# Designing a minibinder against a Pseudomonas gp53-like domain

The target is the putative tail fiber protein gp53-like C-terminal domain-containing protein from Pseudomonas.

Target sequence: MSRADTLAANDKAVQDFVLNGEISAAEMVAGEAQGSKWLSLRRLRLGFSVSMARNGYLIFPSWLGSLILQWGRVATPTGDIEYSVSFPIAFKAELFNLQVAYGYDQARPNDGIVAQIAATTLQGFMANRNDIGSIVSVPTAYINYFAIGR

Starting binder sequence: QKTASEVNEEFWEELQELVAEVYEILKEIEENEDDDDLAEEYKAKLKKIIQKFIKAVQDFQKKLAKAN

Co-folded model of the target and the binder:
């Protein structure tokens, strides 16, 4: 076999691998594939990450928009003070939306708790607990949140 | 006629269901890692879930704007 024949065979093998093989990790991340690449389960799963916990997250890969969903339930401090809540992980680029609500441990027919969000960052948010109708003993309350971003 | 609290609660429930669907698909992918014939089916399911999520957020925003 001549040197030219060997180089031509190597070029064809590389091209066949590129055009007909399993989609590469780089192609999956880019959302583009050359030729008739086939999709494997391991490539499909690439870039997903999930923590199914009370304070958890779901990360979608780039071919699904690099979306990050985070949720949590955090006990509030007492009184009308500002406090911080950290997301389980930091958003990488931006926070699109943050929804919060207080959860109650007991019925409060004449009272309530109001949430005010003072600031947001990629790492979390500052919240304020405002008790309506004031009580001295501190009932357990939670701030629940759901955050969407990338 | 719904309150903002009711709209929020419905949205949180729907989001929890969608997250659970993704988690279940990811578990099935991990358990069937050698059966690549299923990959296109799972891809289609995940794309549908993303569309459901987008619609849920859009519907939530509309309902919240109308809530008391």
């Amino acid at each position: 076999m001549s040197r030219a024949d060997t180089l031509a065979a190597n070029d064809k093998a590389v091209q066949d691998f590129v055009l007909n093989g399993e989609i590469s990790a780089a192609e999956m991340v880019a959302g583009e594939a050359q030729g008739s690449k086939w999709l494997s389960l391991r490539r499909l799963r690439l870039g997903f990450s999930v923590s199914m916990a009370r304070n958890g997250y779901l990360i979608f890969p780039s071919w699904l928009g690099s979306l990050i969903l985070q949720w949590g339930r955090v006990a509030t401090p007492t009184g009308d003070i500002e406090y911080s809540v950290s997301f389980p992980i930091a958003f990488k680029a931006e926070l699109f939306n943050l929804q919060v609500a207080y959860g109650y441990d007991q019925a409060r027919p004449n009272d309530g708790i109001v949430a005010q969000i003072a600031a947001t960052t990629l790492q979390g948010f500052m919240a304020n607990r405002n008790d309506i109708g004031s009580i001295v003993s501190v009932p357990t309350a939670y701030i629940n949140y759901f955050a969407i971003g990338r | 006629q719904k309150t903002a609290s009711e709209v929020n609660e419905e949205f949180w429930e729907e989001l929890q269901e969608l997250v659970a669907e993704v988690y279940e698909i990811l578990k099935e992918i991990e358990e069937n890692e050698d059966d690549d014939d299923l990959a296109e089916e799972y891809k289609a399911k995940l794309k549908k879930i993303i569309q459901k999520f987008i619609k849920a957020v859009q519907d939530f925003q509309k309902k919240l704007a109308k809530a008391n």

All structures and effects here are computed rather than measured, with each outcome drawn from a comparison of predicted interfaces.

## The rim around target L41 and R45

What happens when the starting binder takes the swaps E33L and K43I? Predicted binding is sharply reduced. In the binder's loop, L33 gains packing against target L41 and R42. On helix 2, however, K43 lies against target L39, L44 and W63, and the shorter I43 no longer reaches W63. Binder L46 loses that tryptophan too, so the cost may lie in loosening this patch.

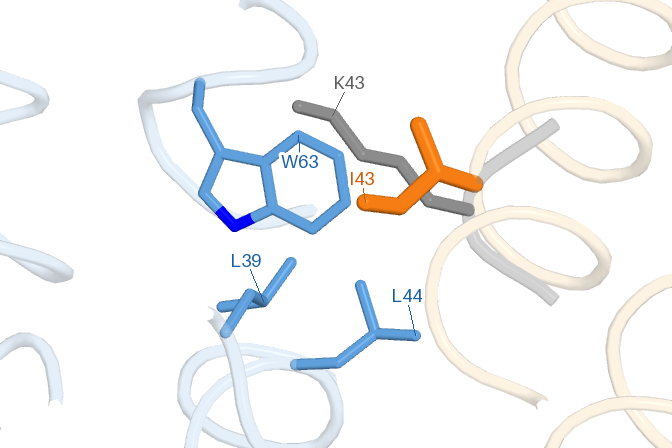
K43I beside target L39, L44 and W63, with the old side chain in gray, the new one in orange and target residues in blue. Dashes in these pictures mark polar contacts in a single prediction; only those that persist from model to model count as bonds in the text.

How does the starting design respond to L26E and E30M on helix 1? The modelled interface deteriorates badly. E26 takes over the salt bridge to target R45 from binder E30, while M30 just rests against the arginine. This also puts a carboxylate against target F48, probably a poor substitute for leucine beside an aromatic ring.

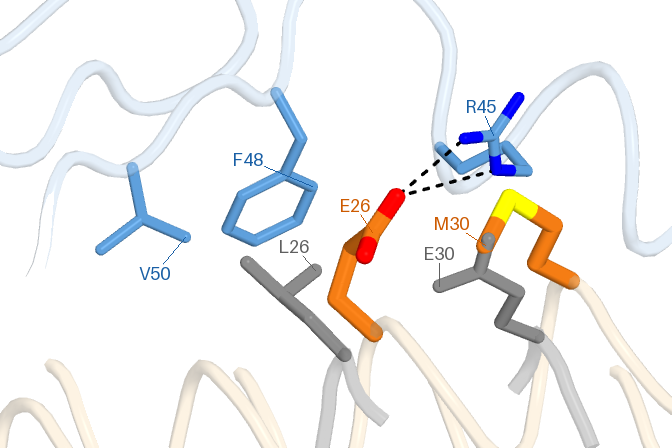
L26E and E30M with target R45, F48 and V50.

## Helix 1 and the target's strands

What do L15M on helix 1 and D37E on helix 2 bring? Together they are expected to enhance affinity, and this variant becomes the current lead. M15 meets target F146 as the leucine did, and position 37 has no stable contact either way. Flexible methionine might fit the ring better, but a few contacts elsewhere fade and nothing clearly explains the gain.

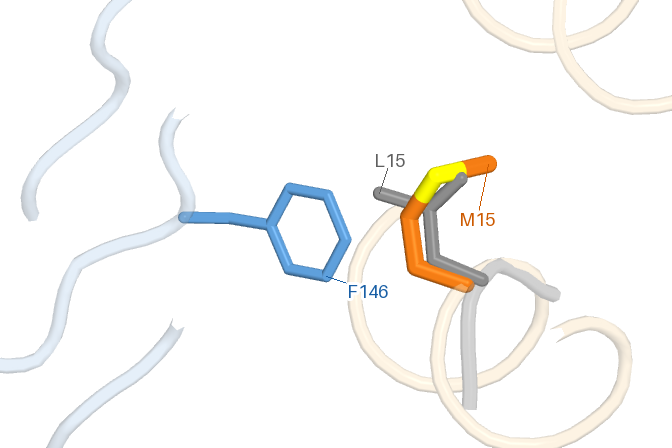
L15M next to target F146.

Can helix 1 of the current lead accommodate Y23M and I29A? Predicted binding drops steeply. M23 keeps the tyrosine's partners, target V50 and M52, while A29 retains target L41 but trades L44 for R45. Both side chains are smaller and may cover the hydrophobic surface less completely.

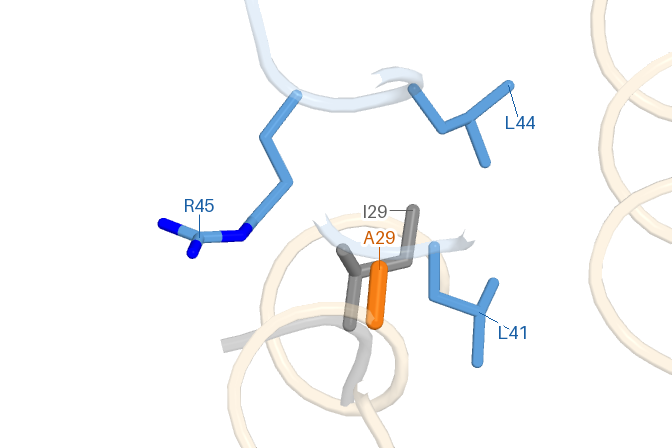
I29A with target L41, L44 and R45.

## The start of helix 2

Suppose the current lead takes L26S and D36I: what follows? A large loss of affinity is expected. The small, polar S26 lets go of target F48. At the start of helix 2, I36 still touches target W38 and S40, but it cannot make the aspartate's hydrogen bond to the backbone of target L41. Binder E30 also loses its salt bridge, so there are several plausible causes.

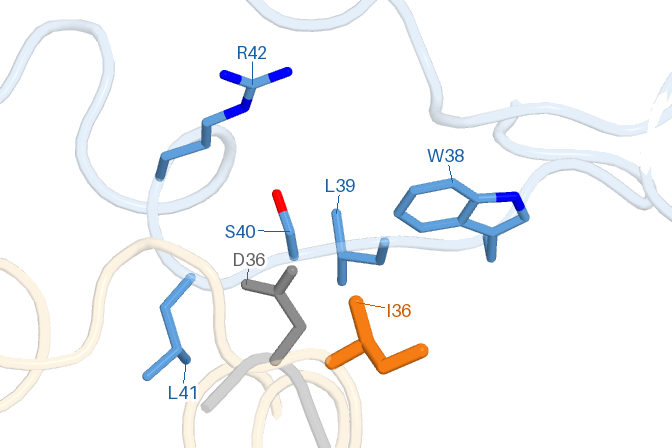
D36I beside target W38, L39, S40, L41 and R42.

What about A39I and E40A, a turn further along? The modelled interface deteriorates markedly. I39 meets the same target residues as alanine, L39, S40 and L41, and A40 gives up only glancing contacts. Elsewhere, binder D36 parts from target W38 and binder E30 loses its bridge to target R45. The bulkier isoleucine may be wedging the partners apart.

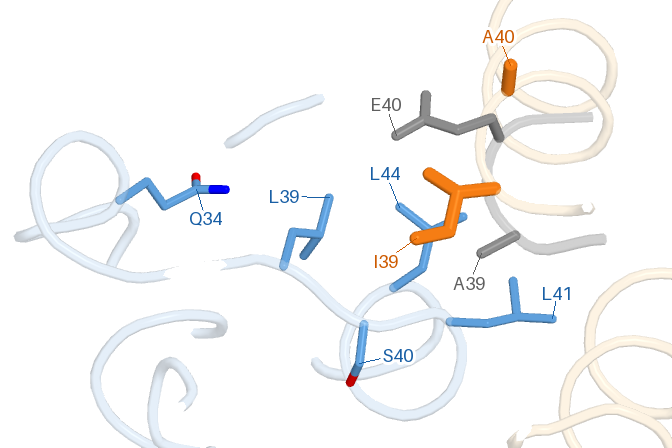
A39I and E40A near target Q34, L39, S40, L41 and L44.

How does Y23M fare when paired with D36L? Predicted binding is greatly reduced. M23 holds target V50 but loses M52. L36 lies against target F17 and W38, leaving S40 and forfeiting the hydrogen bond to the L41 backbone. As with isoleucine here, hydrophobic contact seems unable to replace that bond, though Y23M may share the blame.

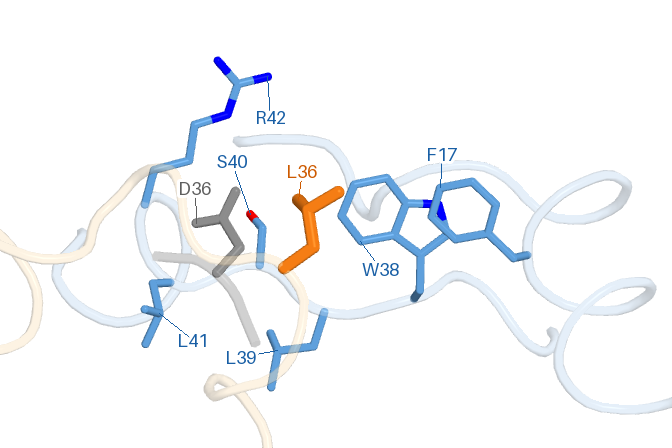
D36L with target F17, W38, L39, S40, L41 and R42.

## The hydrophobic face and target Q99

What comes of two conservative swaps on helix 1, V22I and L26I? They are expected to reduce affinity. I22 keeps target L58 and F60, and I26 keeps target F48 while adding R45. The contacts offer no clear reason, although isoleucine's shape may fit less well at either site.

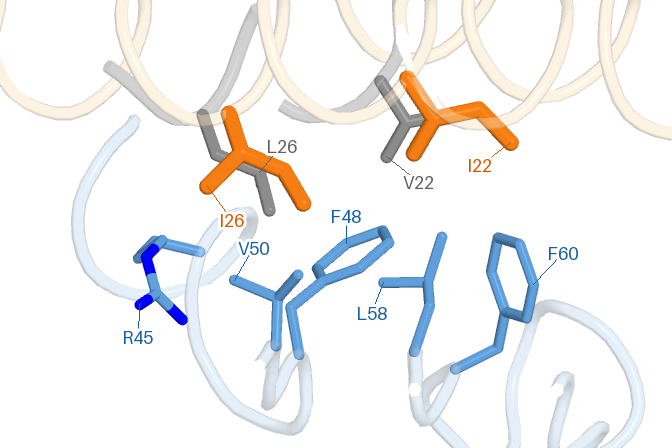
V22I and L26I among target R45, F48, V50, L58 and F60.

And if the binder takes Q16M on helix 1 with F60N on helix 2? The modelled interface improves, making this variant the current lead, with L15M and D37E retained. Q16 had no lasting partner, whereas M16 settles against target W71 and F146, aromatic rings that suit methionine. N60 only grazes target Q99, where the phenylalanine had packed.

Meanwhile, binder N8 forms hydrogen bonds to target Q99 and the V100 backbone, and binder S5 forms one to the backbone of target Y102. Removing the phenylalanine may let helix 1 settle there, but the two swaps' contributions cannot be separated.

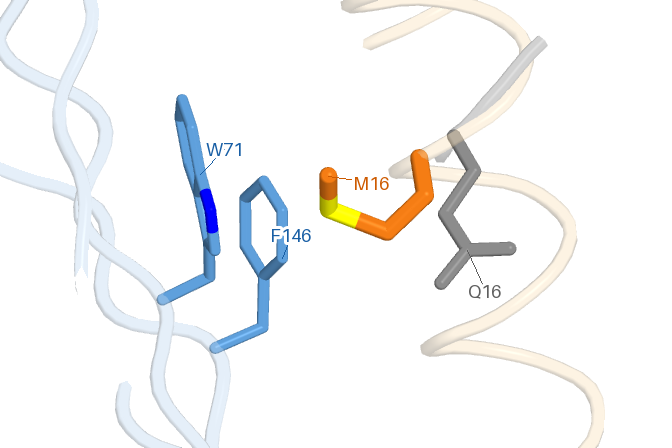
Q16M beside target W71 and F146.

What is the effect of N8A together with E30D? Predicted binding is essentially unchanged, and the current lead stays. A8 merely brushes target Q99, V100 and A101, and the hydrogen bonds from binder positions 5 and 8 disappear. D30 preserves the salt bridge to target R45. Those hydrogen bonds may therefore be worth less than they appear.

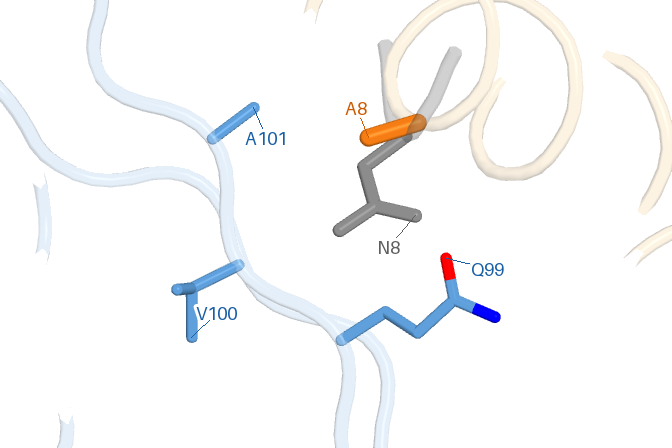
N8A near target Q99, V100 and A101.

## Around target L44, F48 and F60

Where do I29E and E33Q take the current lead? They are expected to reduce affinity substantially. E29 gains a hydrogen bond to the backbone of target R45, but sets a charge against target L41 and L44, which isoleucine covered. Q33 moves from the edge of target L41 onto R42, and binder D36 loses its bond to the L41 backbone. These leucines probably prefer a sizeable nonpolar neighbor, as I29A also suggested.

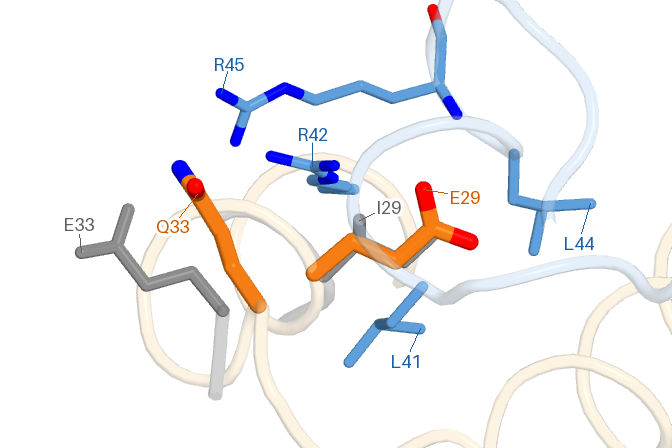
I29E and E33Q with target L41, R42, L44 and R45.

Does E30D alter the picture when combined with I50M on helix 2? The modelled interface is about as good as before, so neither swap is kept. D30 again bridges to target R45. M50 keeps the isoleucine's contacts with target F60 and L64 and extends to L67, suggesting that this hydrophobic patch accepts either shape.

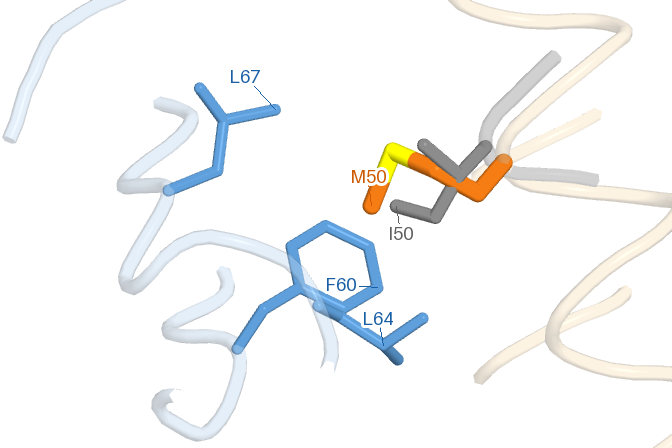
I50M against target F60, L64 and L67.

What do L26G and Y42L do to the current lead? Predicted binding falls heavily, and the binder shifts on the target. L42 still meets target L41 as the tyrosine did, but G26 has no side chain to offer target F48. Glycine also tends to destabilize helices, and either effect could contribute to the shift.

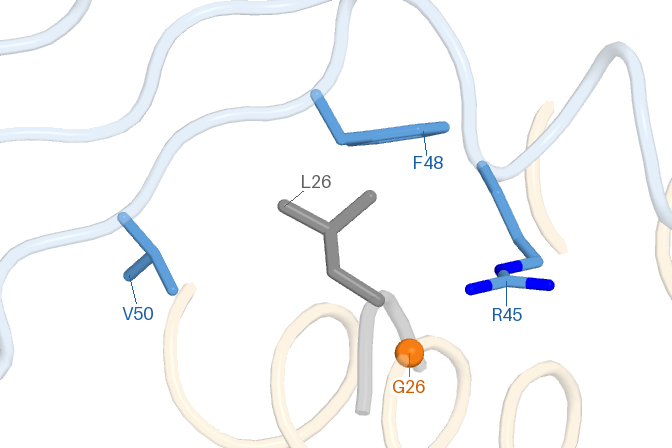
L26G near target R45, F48 and V50.

## Target W63, N97 and the central strands

How does helix 2 respond to L46W and Q61N? The modelled interface deteriorates severely. W46 keeps target F48 and W63, adds L44 and L64, and forms a hydrogen bond to the L44 backbone. N61, like the glutamine, only skims the target near N97. Far from position 46, binder S5 and N8 lose their bonds to target Y102 and Q99, so the large ring may gain local contacts by disturbing the overall fit.

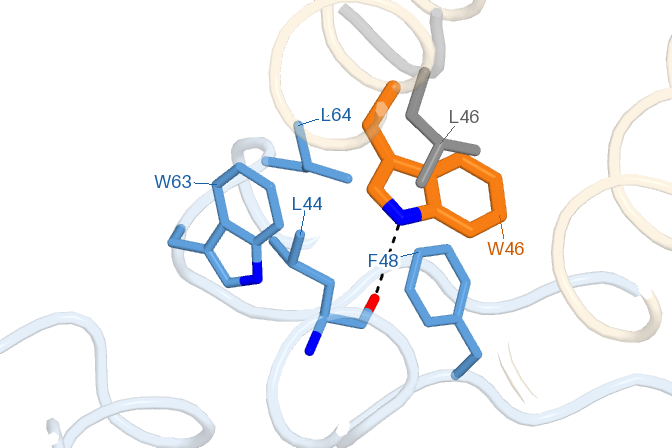
L46W among target L44, F48, W63 and L64.

What if Q61N is paired with N60D instead? Predicted binding is reduced. D60 forms a hydrogen bond to target Q99, which N60 scarcely reached, while N61 remains at the fringe of target N97. Binder N8 loses Q99, and binder S5 loses target Y102. The aspartate may compete for Q99, but those same bonds vanish in the previous variant, so Q61N could be responsible.

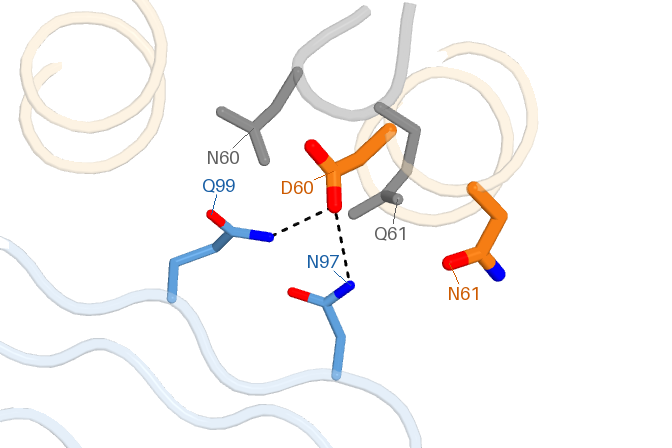
N60D and Q61N beside target N97 and Q99.

What results from V22E on helix 1 and D35E in the loop? Affinity is expected to decline. E35 stays at the margin of target L41, like the aspartate. E22 retains the valine's partners, target L58 and F60, but likely pays for bringing a charge into hydrophobic surroundings. The salt bridge to target R45 also passes from binder E30 to E33.

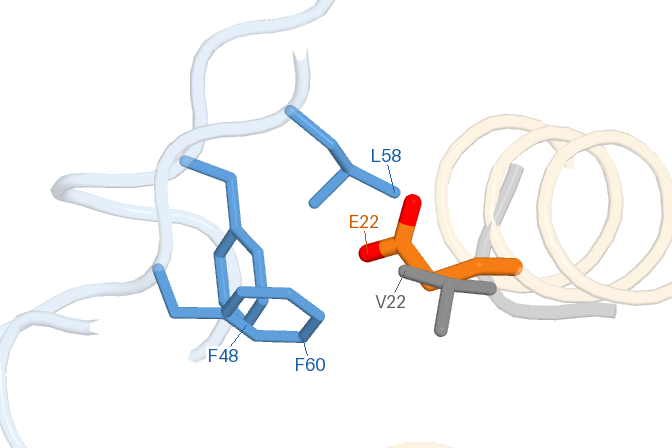
V22E with target F48, L58 and F60.

## What this target wants from a binder

The best design overall carries L15M, Q16M, D37E and F60N, and its predicted binding is improved over the start, with a confidently modelled interface.

Final binder sequence: QKTASEVNEEFWEEMMELVAEVYEILKEIEENEDDDELAEEYKAKLKKIIQKFIKAVQDNQKKLAKAN

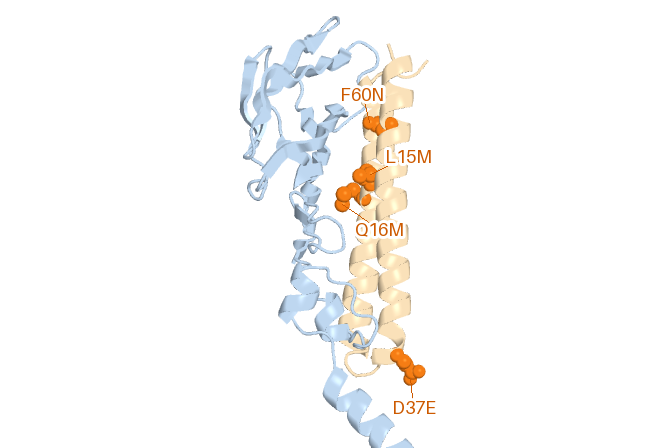
The whole final complex, with the target in pale blue, the binder in pale orange and side chains that differ from the start as orange spheres.

The predictions favor a continuous hydrophobic face on helix 1. Binder W12, M15, M16 and V19 cover the strands around target W71 and F146. Binder V22 and Y23 continue across target L58, F60, V50 and M52, followed by binder L26 on target F48 and binder I29 on target L41 and L44. Every variant that replaces L26 fares worse, though each carries a second swap.

On helix 2, the models favor a small residue at 39, the long K43 and medium-sized L46 against target W63, and isoleucine or methionine at 50. A neutral, polar asparagine at 60 accompanies one of the gains. Among polar contacts, they favor keeping binder D36 for the backbone of target L41, and either acidic residue at 30 for target R45. The bonds from binder N8 appear dispensable.

The predictions argue against charges at binder positions 22, 26 and 29, smaller side chains at 23, 26 and 29, hydrophobic replacements at 36, and extra bulk at 39 or 46. Because the swaps come in pairs, these preferences are inferences, but a new contact repeatedly fails to pay off when the fit around it is disturbed.